Biochemist: The target is UPF0102 protein C12CBH8_17310, from Eubacteriales.

Target sequence: MTPAEKGVFGEQIATILLEKKGYAIVDRRYRTRWGEIDIIAQKERYLVFVEVKTRSLSAIAAPKEWVDAAKQRHIVKTASLYWMEHGPDLQPRFDVVEIVLTEDRPLVRHIENAFDAGDAFGSA

Starting binder sequence: EEEDEEDEEDEDNEDDDEVILEGYYMYKKMLKILKKIIKKHAKKGLSKKEMLKIVKAEMKKELEEEGGKFSPFMERLIEQVVKEYYQ

Backbone model:
Amino acid sequence: MTPAEKGVFGEQIATILLEKKGYAIVDRRYRTRWGEIDIIAQKERYLVFVEVKTRSLSAIAAPKEWVDAAKQRHIVKTASLYWMEHGPDLQPRFDVVEIVLTEDRPLVRHIENAFDAGDAFGSA
Amino acid sequence: EEEDEEDEEDEDNEDDDEVILEGYYMYKKMLKILKKIIKKHAKKGLSKKEMLKIVKAEMKKELEEEGGKFSPFMERLIEQVVKEYYQ
């Protein structure tokens, strides 16, 4: 699979996983001038902003499983706009779905509360 | 940063989930079919727009025969693979 094919696959698998866990998918690839959010989901009182990371087995040897700080700021800014417009009474949460492609099957990790909004919703 | 990382809380291994595996195999199957359809029309001198129209129509037919839906993910996959073919 090419990088683009992996990206489409990763978002599809993350959607399947989230729906199986009882999340409702409320938006996908939400874009603003500040950034893009891969998946926006809702479960109970949570409005969940999901970053999907798809990587190969060779990348497992690298210790980089977190969204870097600059990308986190962009995601949080973009999420604050969505949250204010669509669900300011909901609790925002930032998750990561990590997908590792192998020959036989995908290995999937859902990391809830992968990073904190901090004070970004208050001051940006 | 290795297996000693503190960021493993609350995750589990979802790789044996039947729904995820079924989705994975269906995706691989549809990707193979998609590439075959593109090859079938490769030497006709089609524009990217013309190829997209033909491939979407044929993929809809294939998914219908398999009992599947022509989802936004399938549409996006077709667009990405055709785009790469014309690069």

Structural biologist: Every structure and binding outcome here is a computed prediction, not an experimental measurement.

Biochemist: The first variant is E11H/K35N. Binder E11 is a loop residue with no lasting contact, while K35, on helix 1, forms a salt bridge with target E5. Is it predicted to bind more strongly?

Structural biologist: No, it appears to bind more weakly, and its placement on the target is uncertain. Neutral asparagine cannot form that salt bridge, a plausible cause, though E11H may contribute. The starting design remains our reference.

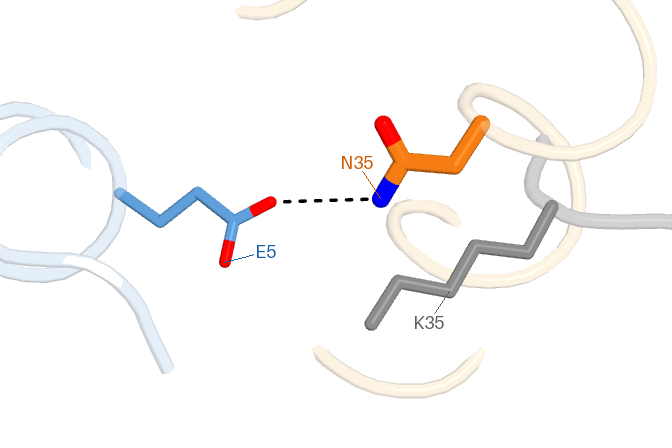
Binder swap K35N beside target E5, with the old side chain gray, the new one orange and target residues blue. Only one of the repeated predictions is pictured each time, with dashes for its possible hydrogen bonds; a bond that most other predictions lack is treated as absent in the text.

Biochemist: Binder D12, in the loop, grazes target V108 and R109, and G23, in helix 1, has no consistent partner. Would D12V/G23A make the binder better?

Structural biologist: Probably, yes, and by a large predicted margin. V12 has no stable contact and A23 only brushes target I16, but binder Y27 now hydrogen-bonds to target Q12 and meets I16, while binder V19 reaches target K20. Alanine favors helices more than glycine does, so it may steady helix 1, though neither swap is tested alone. This becomes the reference.

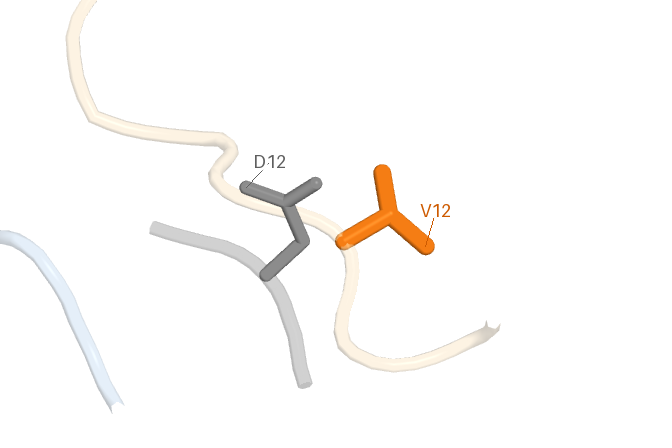
Binder swap D12V, with no target residue near enough to draw.

Biochemist: On binder helix 3, F73 rests against target V8, F9 and Q12, and R76 pairs with target E11 while lying against the like-charged R29. What is your verdict on F73Y/R76N: help, hindrance or neither?

Structural biologist: A major hindrance, as predicted. The binder shifts, Y73 touches target Q12 and T15 but leaves V8 and F9, and N76 has no regular partner. Losing both hydrophobic contact and a salt bridge probably explains it.

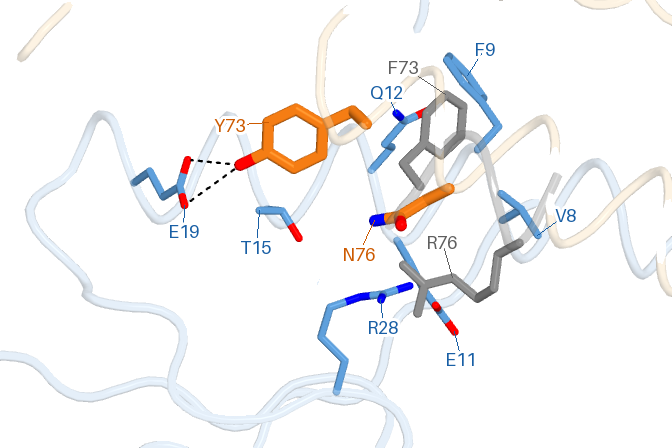
Binder swaps F73Y/R76N near target V8, F9, E11, Q12 and T15.

Biochemist: Binder L21 leans on target R105, and L77 on target V8 and F9. True or false: L21Q/L77F would outperform the reference.

Structural biologist: False, it is predicted to underperform badly. Q21 still meets R105, but F77 keeps only V8, and binder L31 also loses target F9. The bulkier ring may disturb the fit around F9, although the polar Q21 could share the blame.

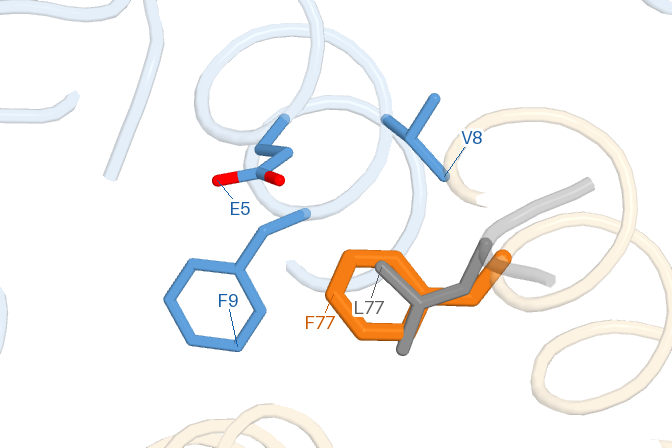
Binder swap L77F near target E5, V8 and F9.

Biochemist: Binder K28 hydrogen-bonds to the backbone of target E103, and L31 sits against target M1, E5 and F9. With K28Y/L31M, would the complex be more or less stable?

Structural biologist: Much less stable, by prediction, and no reliable binding arrangement emerges. Tyrosine may be unable to reproduce lysine's hydrogen bond, and methionine changes the shape presented to F9, but I cannot separate their effects.

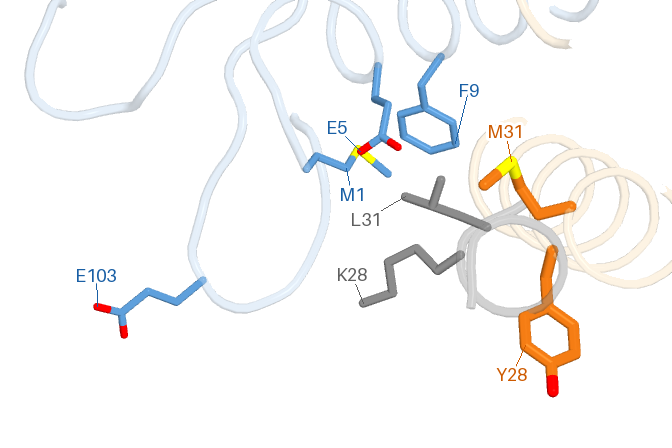
Binder swaps K28Y/L31M near target M1, E5, F9 and E103.

Biochemist: Binder N13 has no lasting contact. Y24 nestles among target M1, F9, L101, R105 and P106 and hydrogen-bonds to the T102 backbone. Can I order N13S/Y24F without worrying about losing binding?

Structural biologist: No, predicted binding drops. S13 stays unengaged, and F24 keeps most of the ring's neighbors but loses M1 and the hydrogen bond. The missing hydroxyl is the likeliest cause, since it ties the ring to the target's loop.

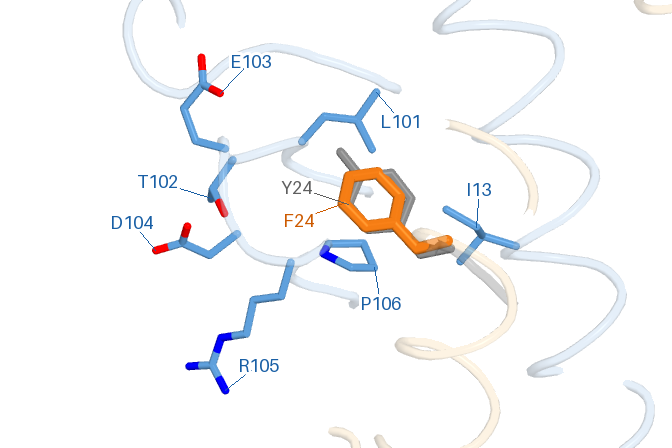
Binder swap Y24F near target L101, T102, R105 and P106.

Biochemist: Binder L21 touches target R105, and Q80 lies over target A4 and V8. Is L21Y/Q80R predicted to bind more strongly?

Structural biologist: No, it appears weaker. Y21 adds contact with target D104, but R80 loses A4 and brings its positive charge near target R29. That repulsion may outweigh the extra contact, if tyrosine helps at all.

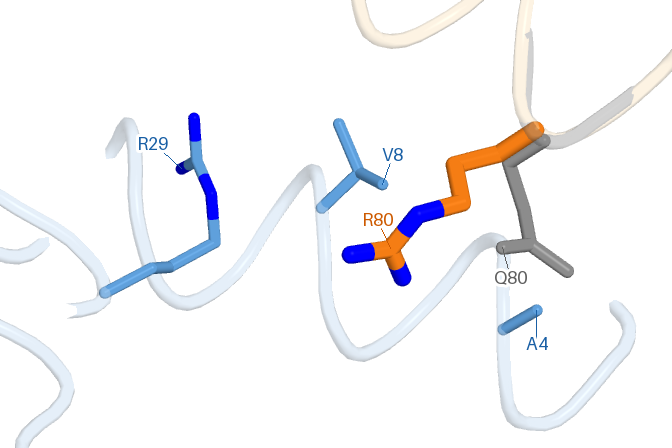
Binder swap Q80R near target A4, V8 and R29.

Biochemist: In the reference, binder E11 just skims target H110, and F73 covers target V8, F9 and Q12. Would E11N/F73Y improve things?

Structural biologist: Probably not; the prediction looks worse. N11 has no persistent contact. Y73 hydrogen-bonds to target T15 and R28 but abandons V8 and F9, and binder Y27 loses target Q12. Both F73Y variants leave that hydrophobic patch, suggesting that the hydroxyl draws the ring toward polar partners that do not repay the loss.

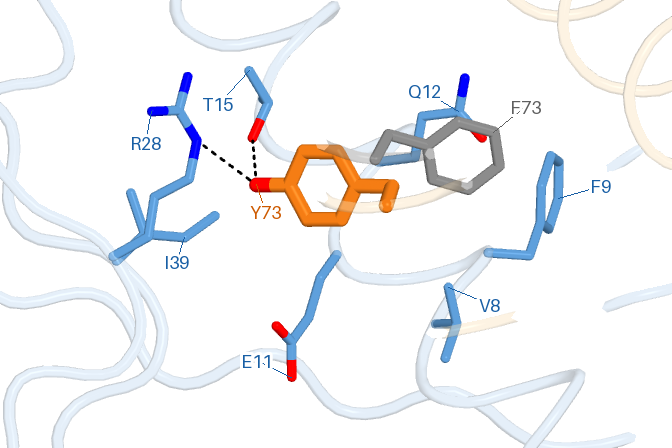
Binder swap F73Y near target V8, F9, Q12, T15 and R28.

Biochemist: On helix 1, binder I20 meets target L17, beside L21 on target R105. Is I20V/L21F a help, a hindrance or neither?

Structural biologist: A severe hindrance in the predictions. F21 stays on R105, but V20 trades L17 for target I13, P106 and V108. The binder shifts, and its Y27 loses target Q12 and I16. The smaller valine or larger phenylalanine may reseat the helix less favorably.

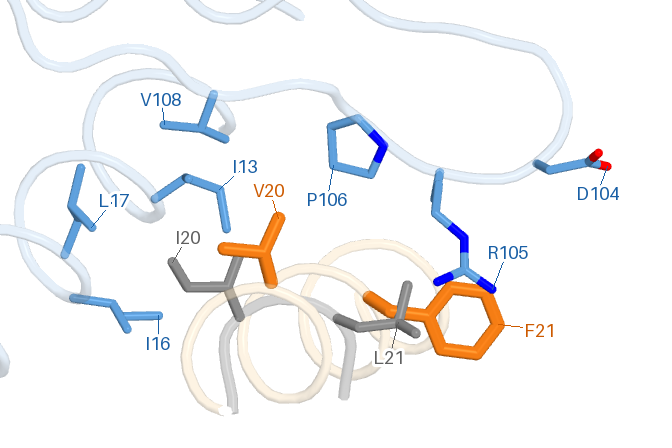
Binder swaps I20V/L21F near target I13, L17, R105, P106 and V108.

Biochemist: Binder Y27 contacts target F9, Q12 and I16, with a hydrogen bond to Q12. L31 covers target M1, E5 and F9. True or false: Y27L/L31I would beat the reference.

Structural biologist: False, it is expected to fall far short. L27 keeps F9 and Q12 but loses I16 and the hydrogen bond, while I31 keeps the same neighbors. Leucine may lack the reach, or isoleucine's branching next to the backbone may suit this helix poorly.

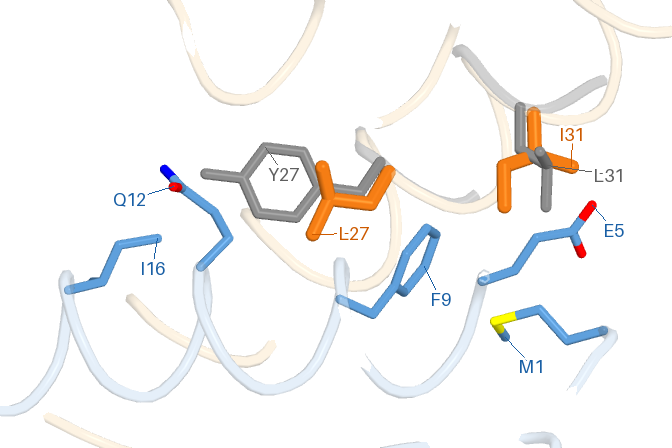
Binder swaps Y27L/L31I near target M1, E5, F9, Q12 and I16.

Biochemist: K28Y/F73L changes the binder lysine that bonds to target E103's backbone and the ring on target V8, F9 and Q12. Would the complex be more or less stable?

Structural biologist: Far less stable, in the modelling, with no trustworthy placement. Both K28Y variants end this way, which casts suspicion on that swap, though leucine also offers the V8 and F9 patch less surface than phenylalanine.

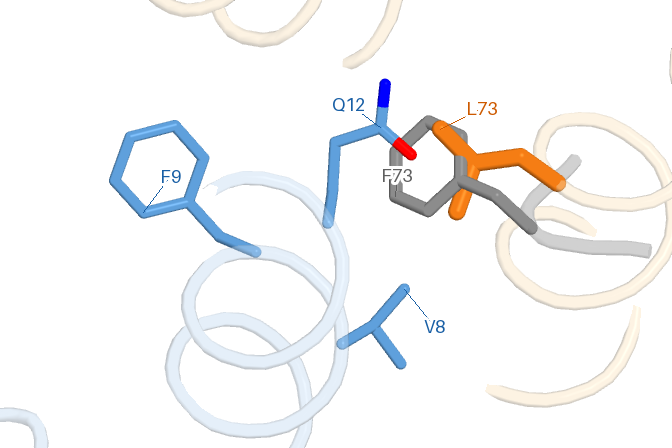
Binder swap F73L near target V8, F9 and Q12.

Biochemist: Binder E84 touches and hydrogen-bonds to target T2, although it lies near the like-charged E5. F73 is on its usual V8, F9 and Q12 patch. Can I order F73R/E84Y without losing binding?

Structural biologist: No, predicted binding drops sharply, and the binder shifts. R73 loses F9 and approaches the positive target R28, while Y84 touches T2 without the hydrogen bond. Both the repulsion and the lost bond could cost affinity.

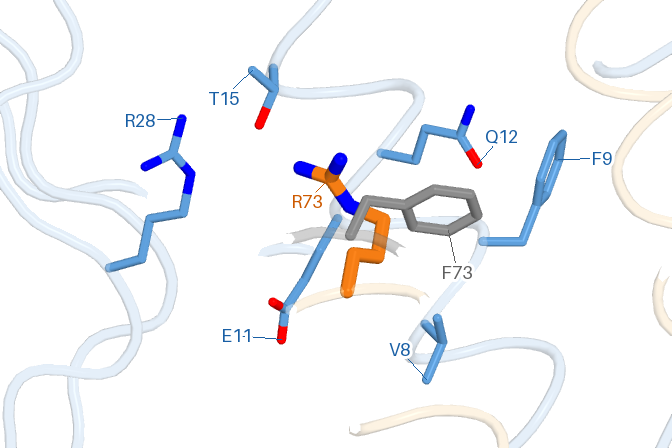
Binder swap F73R near target V8, F9, Q12 and R28.

Biochemist: Binder L77 lies against target V8 and F9, and V81, a helical turn along, against target E5. Is L77S/V81R predicted to bind more tightly?

Structural biologist: No, it appears far weaker, with no dependable docking. Serine probably leaves the hydrophobic patch poorly covered. Arginine might in principle pair with E5, but could be too large for valine's space.

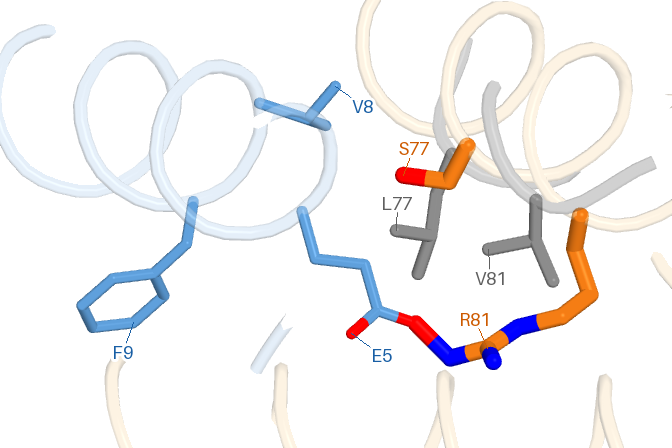
Binder swaps L77S/V81R near target E5, V8 and F9.

Biochemist: Binder L31 and V81 both touch target E5, and L31 also reaches M1 and F9. Would L31D/V81P make a better binder?

Structural biologist: Probably not; it looks much worse, and the predicted arrangement is unreliable. Aspartate would put a negative charge beside E5 and hydrophobic F9, while proline tends to break helices. Either could be enough.

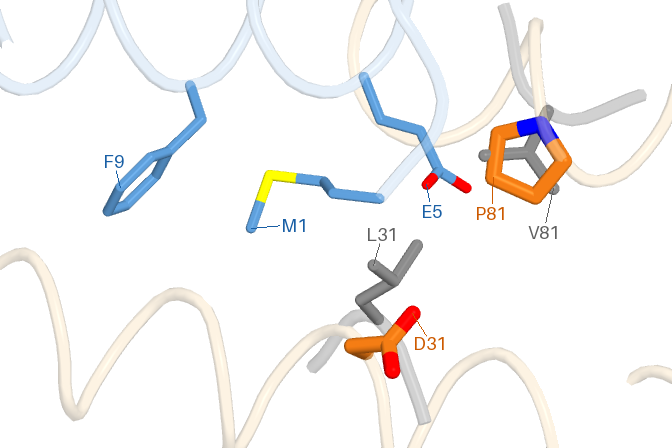
Binder swaps L31D/V81P near target M1, E5 and F9.

Biochemist: Binder Y24 lies between target F9 and the loop around T102, and R76 forms its salt bridge with target E11. Your verdict on Y24D/R76I?

Structural biologist: A large predicted hindrance, leaving no credible bound position. Aspartate replaces a broad ring with a small charge in largely nonpolar surroundings, and isoleucine cannot pair with E11. Both changes plausibly contribute.

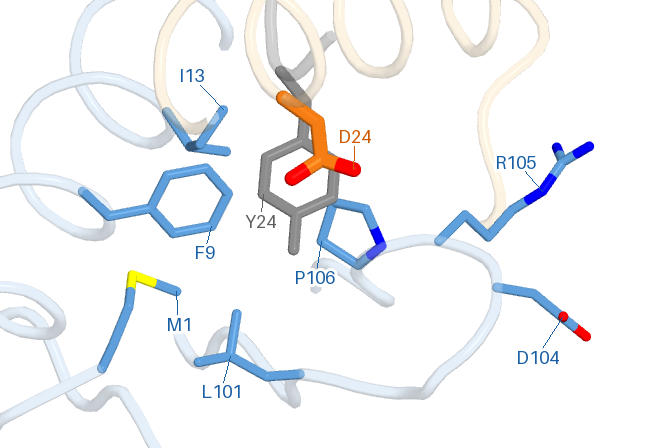
Binder swap Y24D near target M1, F9, L101, R105 and P106.

Biochemist: Binder R76 has opposite charges nearby, target E11 and R29, and L21 rests on target R105. True or false: L21Y/R76D would outperform the reference.

Structural biologist: False, it is predicted to underperform. D76 forms salt bridges with target R28 and R29, but now faces a like charge in E11, and binder Y27 loses its hydrogen bond to target Q12. Charge reversal may just exchange one repulsion for another. Y21 again reaches target D104, and as both L21Y variants lose ground, it could also be responsible.

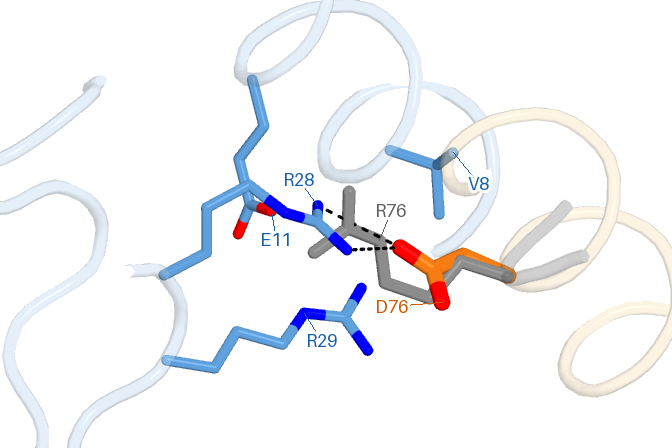
Binder swap R76D near target V8, E11, R28 and R29.

Biochemist: Binder K35 pairs with target E5, and E84 hydrogen-bonds to target T2. Would K35R/E84L make the complex more or less stable?

Structural biologist: Much less stable, as computed. R35 preserves the salt bridge, whereas L84 touches T2 but cannot hydrogen-bond through its side chain. Binder Y27 also loses its bond to target Q12. Both replacements of E84 give up the T2 bond, so I suspect it is worth more than relieving the repulsion from E5.

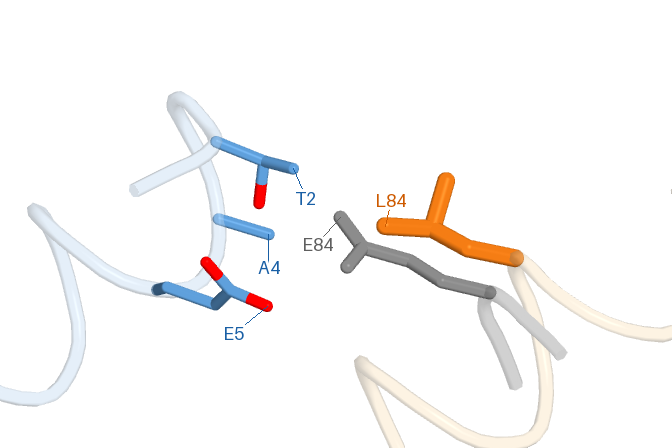
Binder swap E84L near target T2, A4 and E5.

Biochemist: Binder Y27 lies along target F9, Q12 and I16, hydrogen-bonding to Q12, and K35 bridges to target E5. Can I order Y27M/K35R without worrying about binding?

Structural biologist: Yes, binding is predicted to improve. M27 keeps F9 and Q12, gives up I16 and the hydrogen bond, and reaches target I13. Binder K28 now touches F9 too, and R35 retains the salt bridge. Flexible methionine may fit this hydrophobic surface better, though arginine could contribute. R35 is evidently tolerated, which points to E84L in the previous variant. This is the new reference.

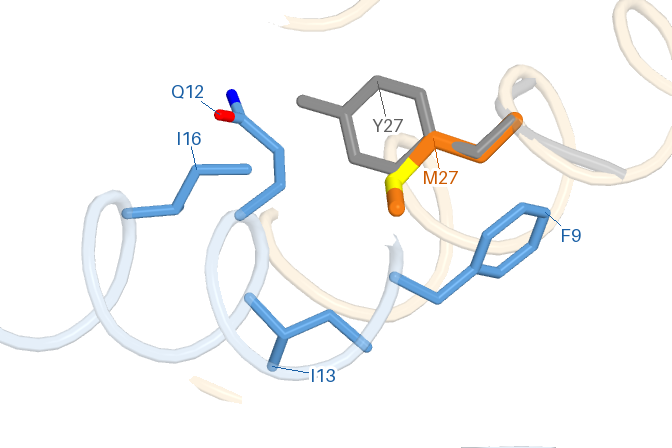
Binder swap Y27M near target F9, Q12, I13 and I16.

Biochemist: Binder M27 now meets target F9, Q12 and I13, with L21 still on target R105. Is L21I/M27W predicted to bind more strongly?

Structural biologist: No, it appears to bind more weakly. I21 keeps R105 and W27 adds target I16, but binder K28 and L31 both lose F9. The large ring may crowd its neighbors off F9, although L21I is not cleared.

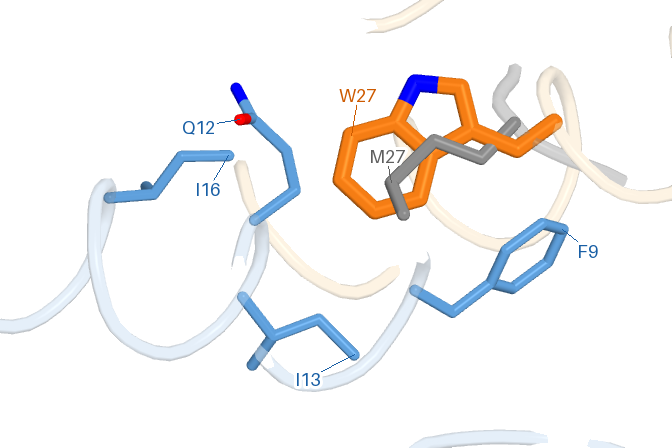
Binder swap M27W near target F9, Q12, I13 and I16.

Biochemist: Which design comes out best overall?

Structural biologist: The one carrying D12V/G23A/Y27M/K35R, predicted to bind far better than the start, with a confidently modelled interface.

Final binder sequence: EEEDEEDEEDEVNEDDDEVILEAYYMMKKMLKILRKIIKKHAKKGLSKKEMLKIVKAEMKKELEEEGGKFSPFMERLIEQVVKEYYQ

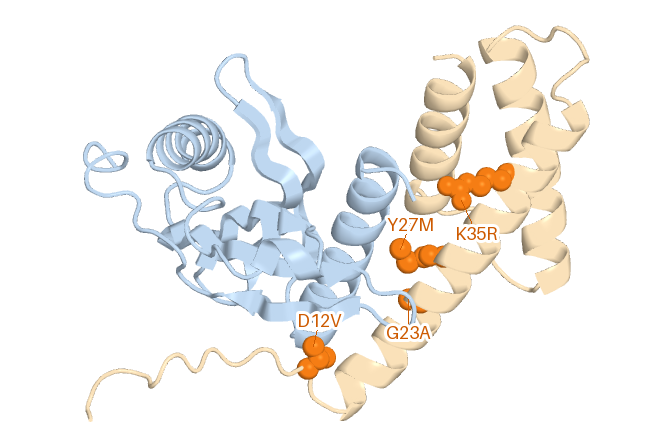
The final complex, with the target pale blue, the binder pale orange and side chains that differ from the start as orange spheres.

Biochemist: So what does this target want from a binder?

Structural biologist: The predictions favor close hydrophobic cover of target F9 from both contacting helices. On binder helix 1, that means Y24, flexible M27 and L31. On helix 3, it means F73 and L77, which also cover target V8. Binder I20 and L21 extend the interface to target L17, P106 and R105, and helix-friendly A23 with loop residue V12 is preferred to the original pair.

Around that core, they favor specific polar partners: the binder's Y24 hydroxyl and K28 for the backbones of target T102 and E103, a positive residue at 35 for target E5, R76 for target E11, and E84 for target T2. Small V81 and neutral Q80 suit the surface around target A4, E5 and V8.

They disfavor charged or polar replacements in the hydrophobic core, bigger rings that cost contact with F9, added positive charge near target R28 and R29, and proline in helix 3. Extra contacts alone do not guarantee better predicted binding, and because every variant pairs its swaps, these preferences for individual positions remain inferences.